Binder variants against a 3-hydroxyacyl-CoA dehydrogenase C-terminal domain-containing protein

Target sequence: MKDVDGVISVQDIDLVMSEGLGMRYAFIGPMETIHLNAPEGLEDYLSRYREGMKRVLSSFGPVPEFSGEEAKSINQEMCDLIPSDQDHLSARRQRRDHLLMGLARLKK

Starting binder sequence: GPSFPEPFELYGPRLAIEIFKYGLRGDEARLRRLLEDVVDPDVVASAILALARRNGRYRTTYAEIRRQPLDTIEGAIAVIERYARP

Co-folded model of the target and the binder:
Amino acid sequence: MKDVDGVISVQDIDLVMSEGLGMRYAFIGPMETIHLNAPEGLEDYLSRYREGMKRVLSSFGPVPEFSGEEAKSINQEMCDLIPSDQDHLSARRQRRDHLLMGLARLKK
Amino acid sequence: GPSFPEPFELYGPRLAIEIFKYGLRGDEARLRRLLEDVVDPDVVASAILALARRNGRYRTTYAEIRRQPLDTIEGAIAVIERYARP
């Protein structure tokens, strides 16, 4: 419960997605992913992992409020990386859109 | 209750983040308990690639990671520990 569980940064969370699962989701969705991730496809994946998946999903706590001091702290971390004024947000959106255009060309 | 397959979409990213966290901390015991529930090579690879980037290995690719033996607990832990170091 203490530092052993660690507190990961907003950058770390984004990195896990942007360098990993997010890249794959650009080309295939979650259903094809599980179909490809077991030797005999989706049914095989479910038979291997159904009990584990049930335990993981059952361990989720209540839905967070997405407000209050935790939300303010997360917001501050993001603003430290990307200030929330119009110029900075527009520049980051433009970068995102440029990359998405390149990805769309690749997928054709 | 949750409907199929939406729990998988929530499950994968959260599991990848948890693997990254315990890999970064060097907590093999927590990694083992987590992987005992599910060893999904793409989820594991996502966490490993993030560890690689955090430790300055910018040229490591998803394809390189996915070729490693990530579909077993022992294989996944070995690769996680290798990439958790600079």

All structures and statements about binding come from computational prediction, not measurement.

(1) The first candidate changes the starting binder, the initial template, by Lys21Val + Asp40Thr + Arg53Glu. Lys21 touches target Gly6 and Ile8, Asp40 hydrogen-bonds to target Asn37 and Tyr45, and Arg53 forms a salt bridge with target Glu19. The changes are predicted to impair binding. No reliable pose emerges, but placing Glu53 near another acid may contribute.

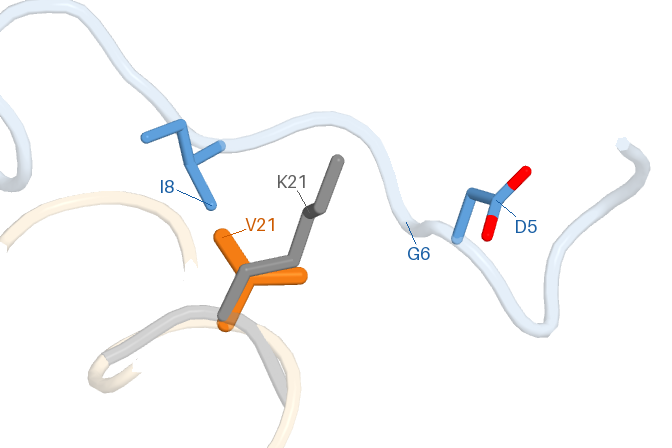
Lys21Val overlaid on the template pose, with the old side chain gray, the new one orange and target Asp5, Gly6 and Ile8 blue. Throughout, dashed lines are the polar contacts of just the one model drawn; a bond that most other predictions lack is treated as absent in the text.

(2) In Glu9Tyr + Gly12Leu + Asp27Ile, the original Glu9 rests on target Pro30, Gly12 grazes target Leu21, and Asp27 has no stable contact. This candidate is less likely to bind, by the model. Its placement is uncertain; crowding at binder position 9 or 12 is one possible cause.

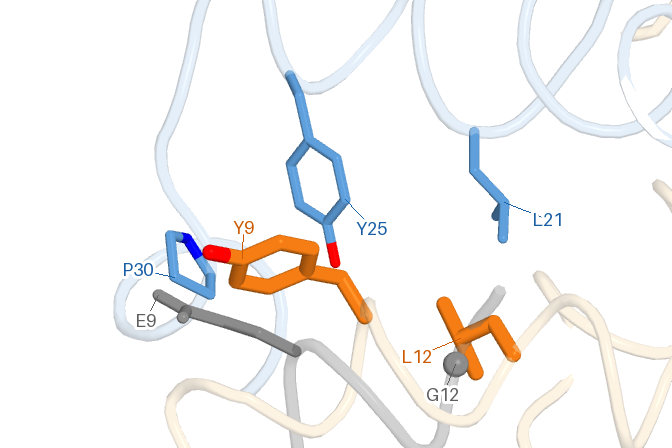
Glu9Tyr + Gly12Leu with target Leu21, Tyr25 and Pro30.

(3) Arg30Ile + Arg53Leu replaces one arginine with no lasting contact and another lying against target Leu15 and Glu19. Predicted binding is about the same, and the template stays. Leu53 touches both residues without the salt bridge, suggesting that this charge pair is dispensable.

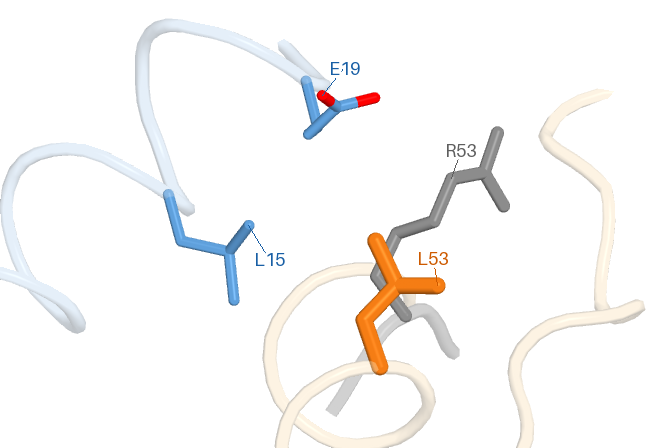
Arg53Leu beside target Leu15 and Glu19.

(4) Pro13Gln + Val43Leu alters a proline against target Met17 and Leu21 and a valine that skims the same leucine. The pair is predicted to improve binding greatly and enters the template. Gln13 retains target Met17, Leu43 brushes target Asn37, and binder Tyr11, Arg14 and Ala16 gain target Tyr45, Val56 and Leu21, respectively. Removing proline may regularize the first helix, although neither change is tested alone.

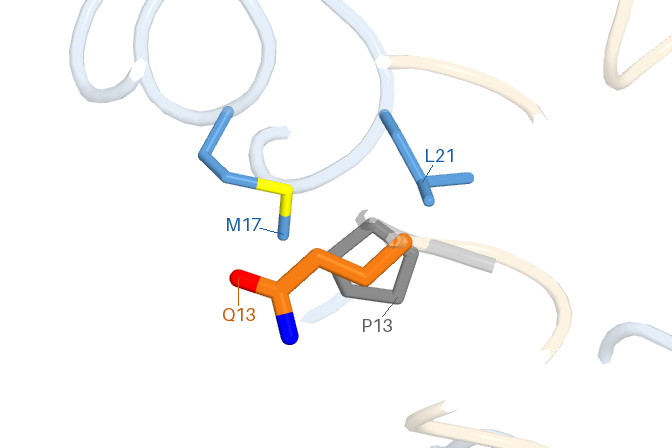
Pro13Gln with target Met17 and Leu21.

(5) Pro7Leu replaces another first-helix proline, which touches target Leu57. By the model, the candidate is more likely to bind, and it becomes the template. Leu7 keeps that contact, while binder Phe8 gains target Leu42 and binder Tyr11 gains target Ile34. Leucine probably suits both the helix and this nonpolar surface better.

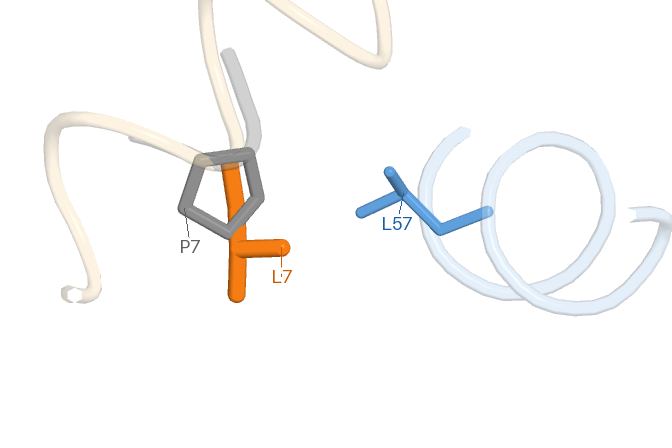
Pro7Leu beside target Leu57.

(6) Glu9Ile + Ala16Tyr + Val38Met alters Glu9, hydrogen-bonded to target Tyr25; Ala16, against target Leu21; and Val38, against target Tyr49 and Gly52. The combination is predicted to impair binding severely. Tyr16 hydrogen-bonds to the backbone of target Val16 and Leu21, but Ile9 cannot bond to target Tyr25, and binder Val39 loses its backbone bond to target Tyr49. These losses may outweigh what the ring adds.

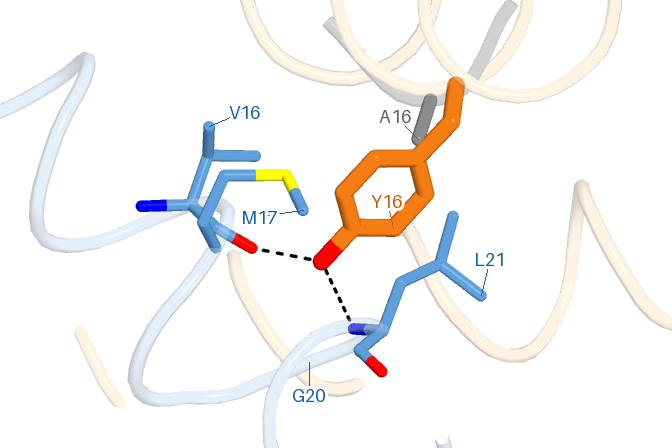
Ala16Tyr with target Val16, Met17, Gly20 and Leu21.

(7) Next is Tyr11Leu + Gln13Glu + Gly23Ala. Tyr11 lies among target Ile34, Met53, Val56 and Leu57 and hydrogen-bonds to target Tyr45; Gln13 meets target Met17, and Gly23 has no regular partner. Binding is much less likely, by the model. Glu13 keeps its contact, but Leu11 does not reach target Ile34 or Tyr45. The shorter side chain or the added charge could be responsible.

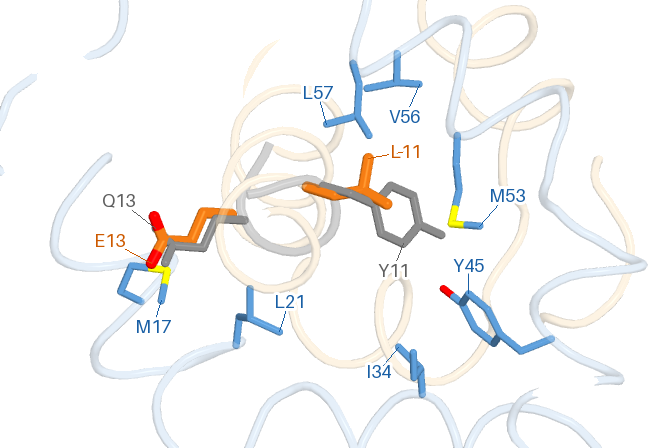
Tyr11Leu + Gln13Glu among target residues including Met17, Ile34, Tyr45 and Met53.

(8) In Arg14Lys + Pro41Val + Ala50Tyr, the outgoing Arg14 hydrogen-bonds to target Ser59 and touches target Val56 and Phe60. Pro41 grazes target Tyr49, and Ala50 sits against target Val16. This set is predicted to impair binding strongly. With no dependable pose, overcrowding by Tyr50 and loss of arginine's hydrogen bonds remain conjectures.

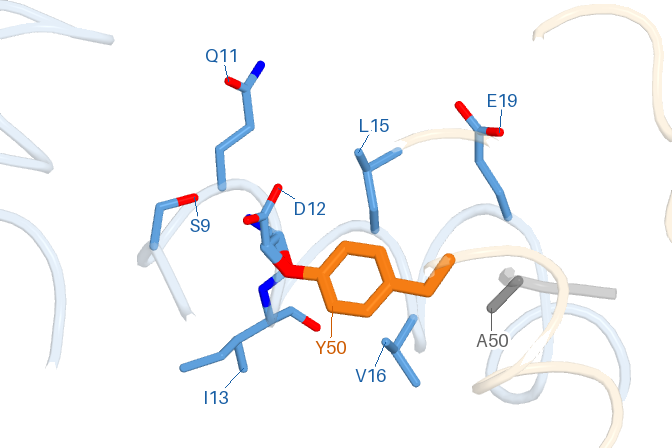
Ala50Tyr with target residues including Asp12, Leu15, Val16 and Glu19.

(9) Phe4Leu + Phe8Tyr + Gly12Ser runs along the first helix. Phe4 and Gly12 lightly touch target Leu46 and Leu21, respectively, while Phe8 contacts target Met31, Ile34, Leu42, Leu46 and Met53. The changes are predicted to improve binding and are carried forward. Leu4 settles on target Met31 and Ile34, Tyr8 lies against target Thr33, Ile34 and Tyr45, and Ser12 remains marginal. Leu4 and Tyr8 may share this surface better, but individual contributions are unresolved.

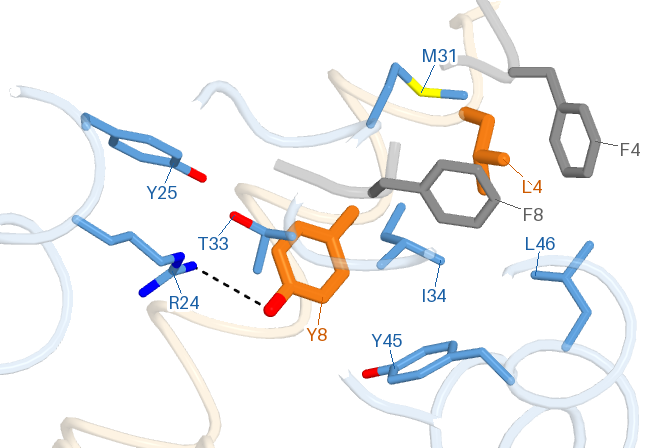
Phe4Leu + Phe8Tyr with target residues including Met31, Thr33, Ile34, Tyr45 and Leu46.

(10) Asp37Gln + Ser46Tyr + Arg54Met replaces the salt-bridge partners of target Arg55 and Asp12, plus a serine against target Gly20 and Leu21. The model makes this candidate less likely to bind. Gln37 hydrogen-bonds to target Arg55, Tyr46 extends to target Arg24, and Met54 touches target Leu15. These contacts apparently fail to compensate for the lost charge pairs.

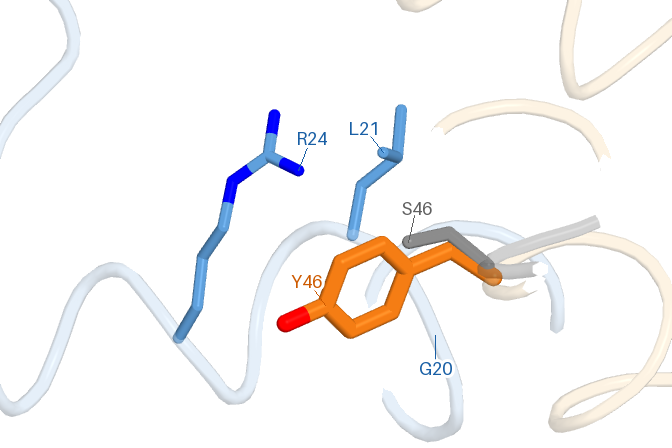
Ser46Tyr with target Gly20, Leu21 and Arg24.

(11) Leu10Ala shortens a side chain resting on target Phe60. The prediction is essentially unchanged, so the template keeps leucine. Alanine still touches that ring, suggesting that little bulk is needed here.

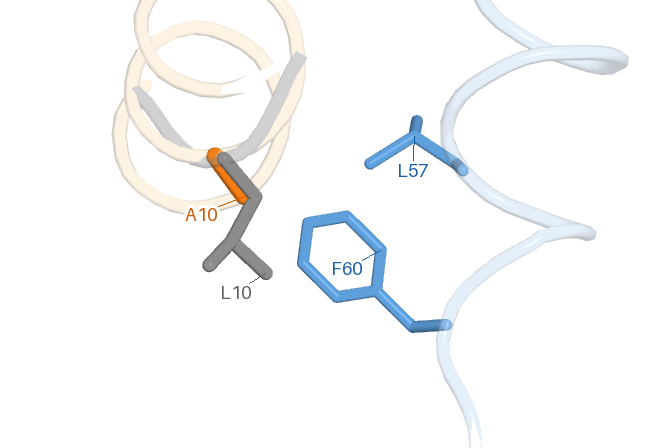
Leu10Ala with target Leu57 and Phe60.

(12) Tyr11Phe + Phe20Tyr removes a hydroxyl from the ring against target Met53, Val56 and Leu57 and adds one to the ring against target Asp12, Leu15 and Val16. The candidate is about as likely to bind, by the model, and is not adopted. Both rings keep their neighbors, and Tyr20 hydrogen-bonds to target Asp12. The rings probably matter more than the hydroxyls.

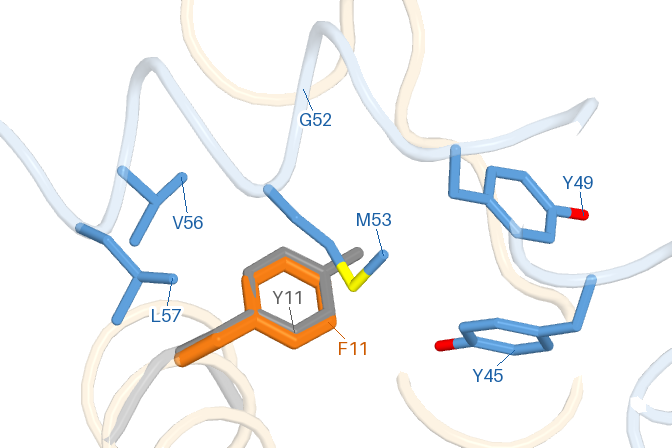
Tyr11Phe with target residues including Met53, Val56 and Leu57.

(13) Leu7Gly + Phe20Arg + Arg53Lys changes the residues facing target Leu57, the patch around target Val16, and target Glu19, respectively. Together they are predicted to impair binding sharply. Arg20 pairs with target Asp12 and Lys53 preserves its salt bridge, but Gly7 scarcely reaches target Leu57 and Arg20 misses target Leu15. Poorer nonpolar packing and a more flexible helix are plausible causes.

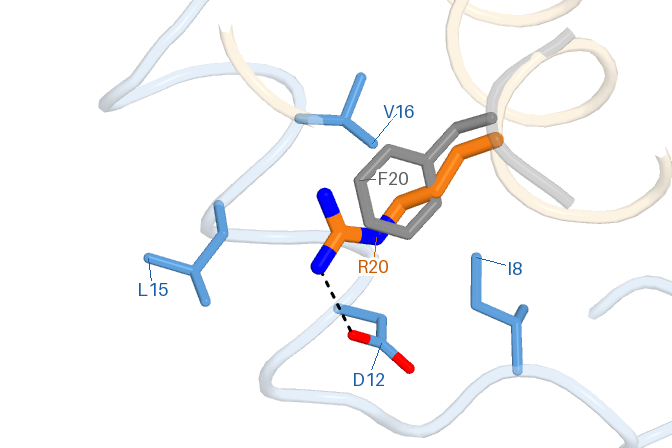
Phe20Arg with target Ile8, Asp12, Leu15 and Val16.

(14) In Tyr8Phe + Tyr11Leu + Val39Asn, the outgoing Tyr8 contacts target Thr33, Ile34 and Tyr45, Tyr11 covers target Met53, Val56 and Leu57, and Val39 skims target Tyr49. By the model, binding becomes far less likely. Asn39 hydrogen-bonds to target Asn37 and Tyr45, but the binder shifts and its Leu4 leaves target Met31 and Ile34. The changes may jointly unseat the start of the first helix.

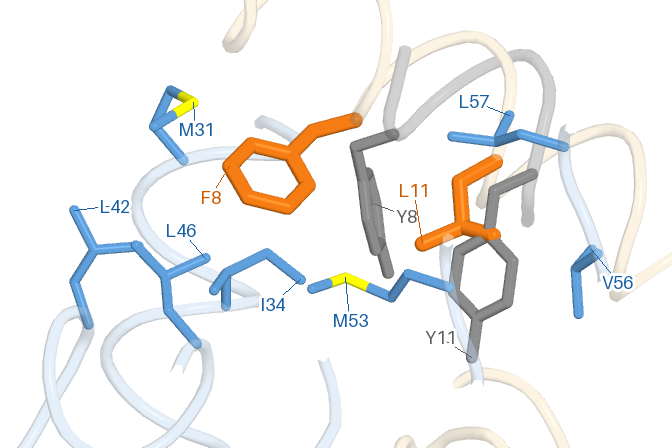
Tyr8Phe + Tyr11Leu among target residues including Ile34, Leu46, Met53 and Leu57.

(15) Leu4Phe + Tyr11Leu replaces the leucine on target Met31 and Ile34 and the tyrosine on target Met53, Val56 and Leu57. The pair is predicted to impair binding. Phe4 trades target Ile34 for Leu46, while Leu11 keeps the same partners. Every candidate containing Leu11 fares worse, hinting at a preference for a ring that these contacts do not explain, though the change is never isolated.

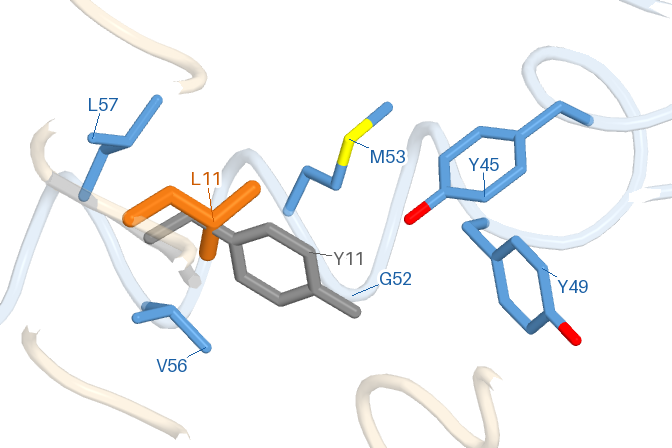
Tyr11Leu with target residues including Met53, Val56 and Leu57.

(16) Pro5Val + Asp40Met alters a proline against target Pro30 and Met31 and a loop aspartate hydrogen-bonded to target Tyr45. This candidate is much less likely to bind, by the model. Both replacements keep their neighbors, but the hydrogen bond disappears and binder Leu4 and Tyr8 lose contacts. Either the missing bond or a reshaped helix start could account for the result.

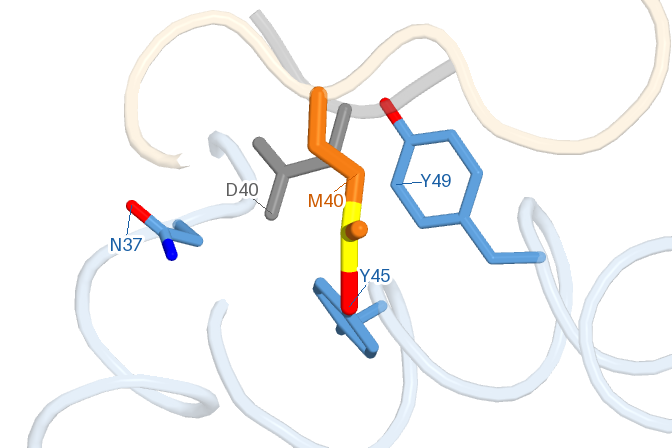
Asp40Met with target Asn37, Tyr45 and Tyr49.

The best design overall is candidate 9, which carries Phe4Leu + Pro7Leu + Phe8Tyr + Gly12Ser + Pro13Gln + Val43Leu. By the model, it is far more likely to bind than the starting binder, and its interface is predicted with confidence.

Final binder sequence: GPSLPELYELYSQRLAIEIFKYGLRGDEARLRRLLEDVVDPDLVASAILALARRNGRYRTTYAEIRRQPLDTIEGAIAVIERYARP

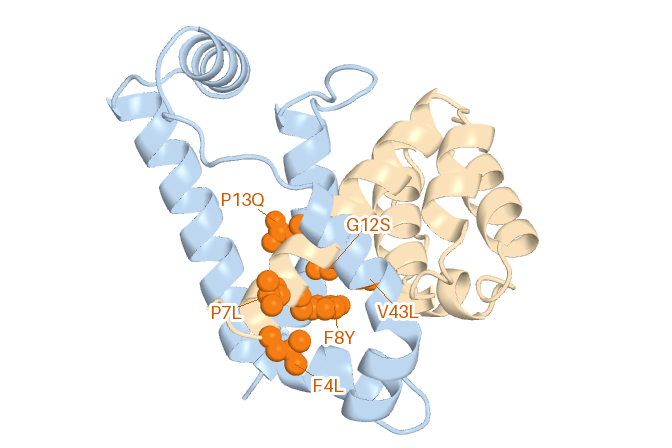
The final complex, with the target pale blue, the binder pale orange and side chains that differ from the start as orange spheres.

The predictions favor a first helix that lays nonpolar and aromatic side chains along the target: Leu4 and Tyr8 around target Ile34, Leu7 on target Leu57, an aromatic residue 11 over target Met53, Val56 and Leu57, and an aromatic residue 20 over target Leu15 and Val16. They prefer leucine to proline at binder position 7 and favor Gln13 together with Leu43, while Pro5 is retained. The favored polar pairings join binder Asp37, Asp40, Arg54, Glu9 and Arg14 to target Arg55, Tyr45, Asp12, Tyr25 and Ser59, respectively. Binder position 10 tolerates alanine, and position 53 appears to tolerate leucine.

Disfavored binders include those with Gly7, Leu11, Arg20 or Glu53, or with tyrosine replacing the small residues at positions 16, 46 or 50. Apart from the single changes at positions 7 and 10, these preferences are inferred from combinations.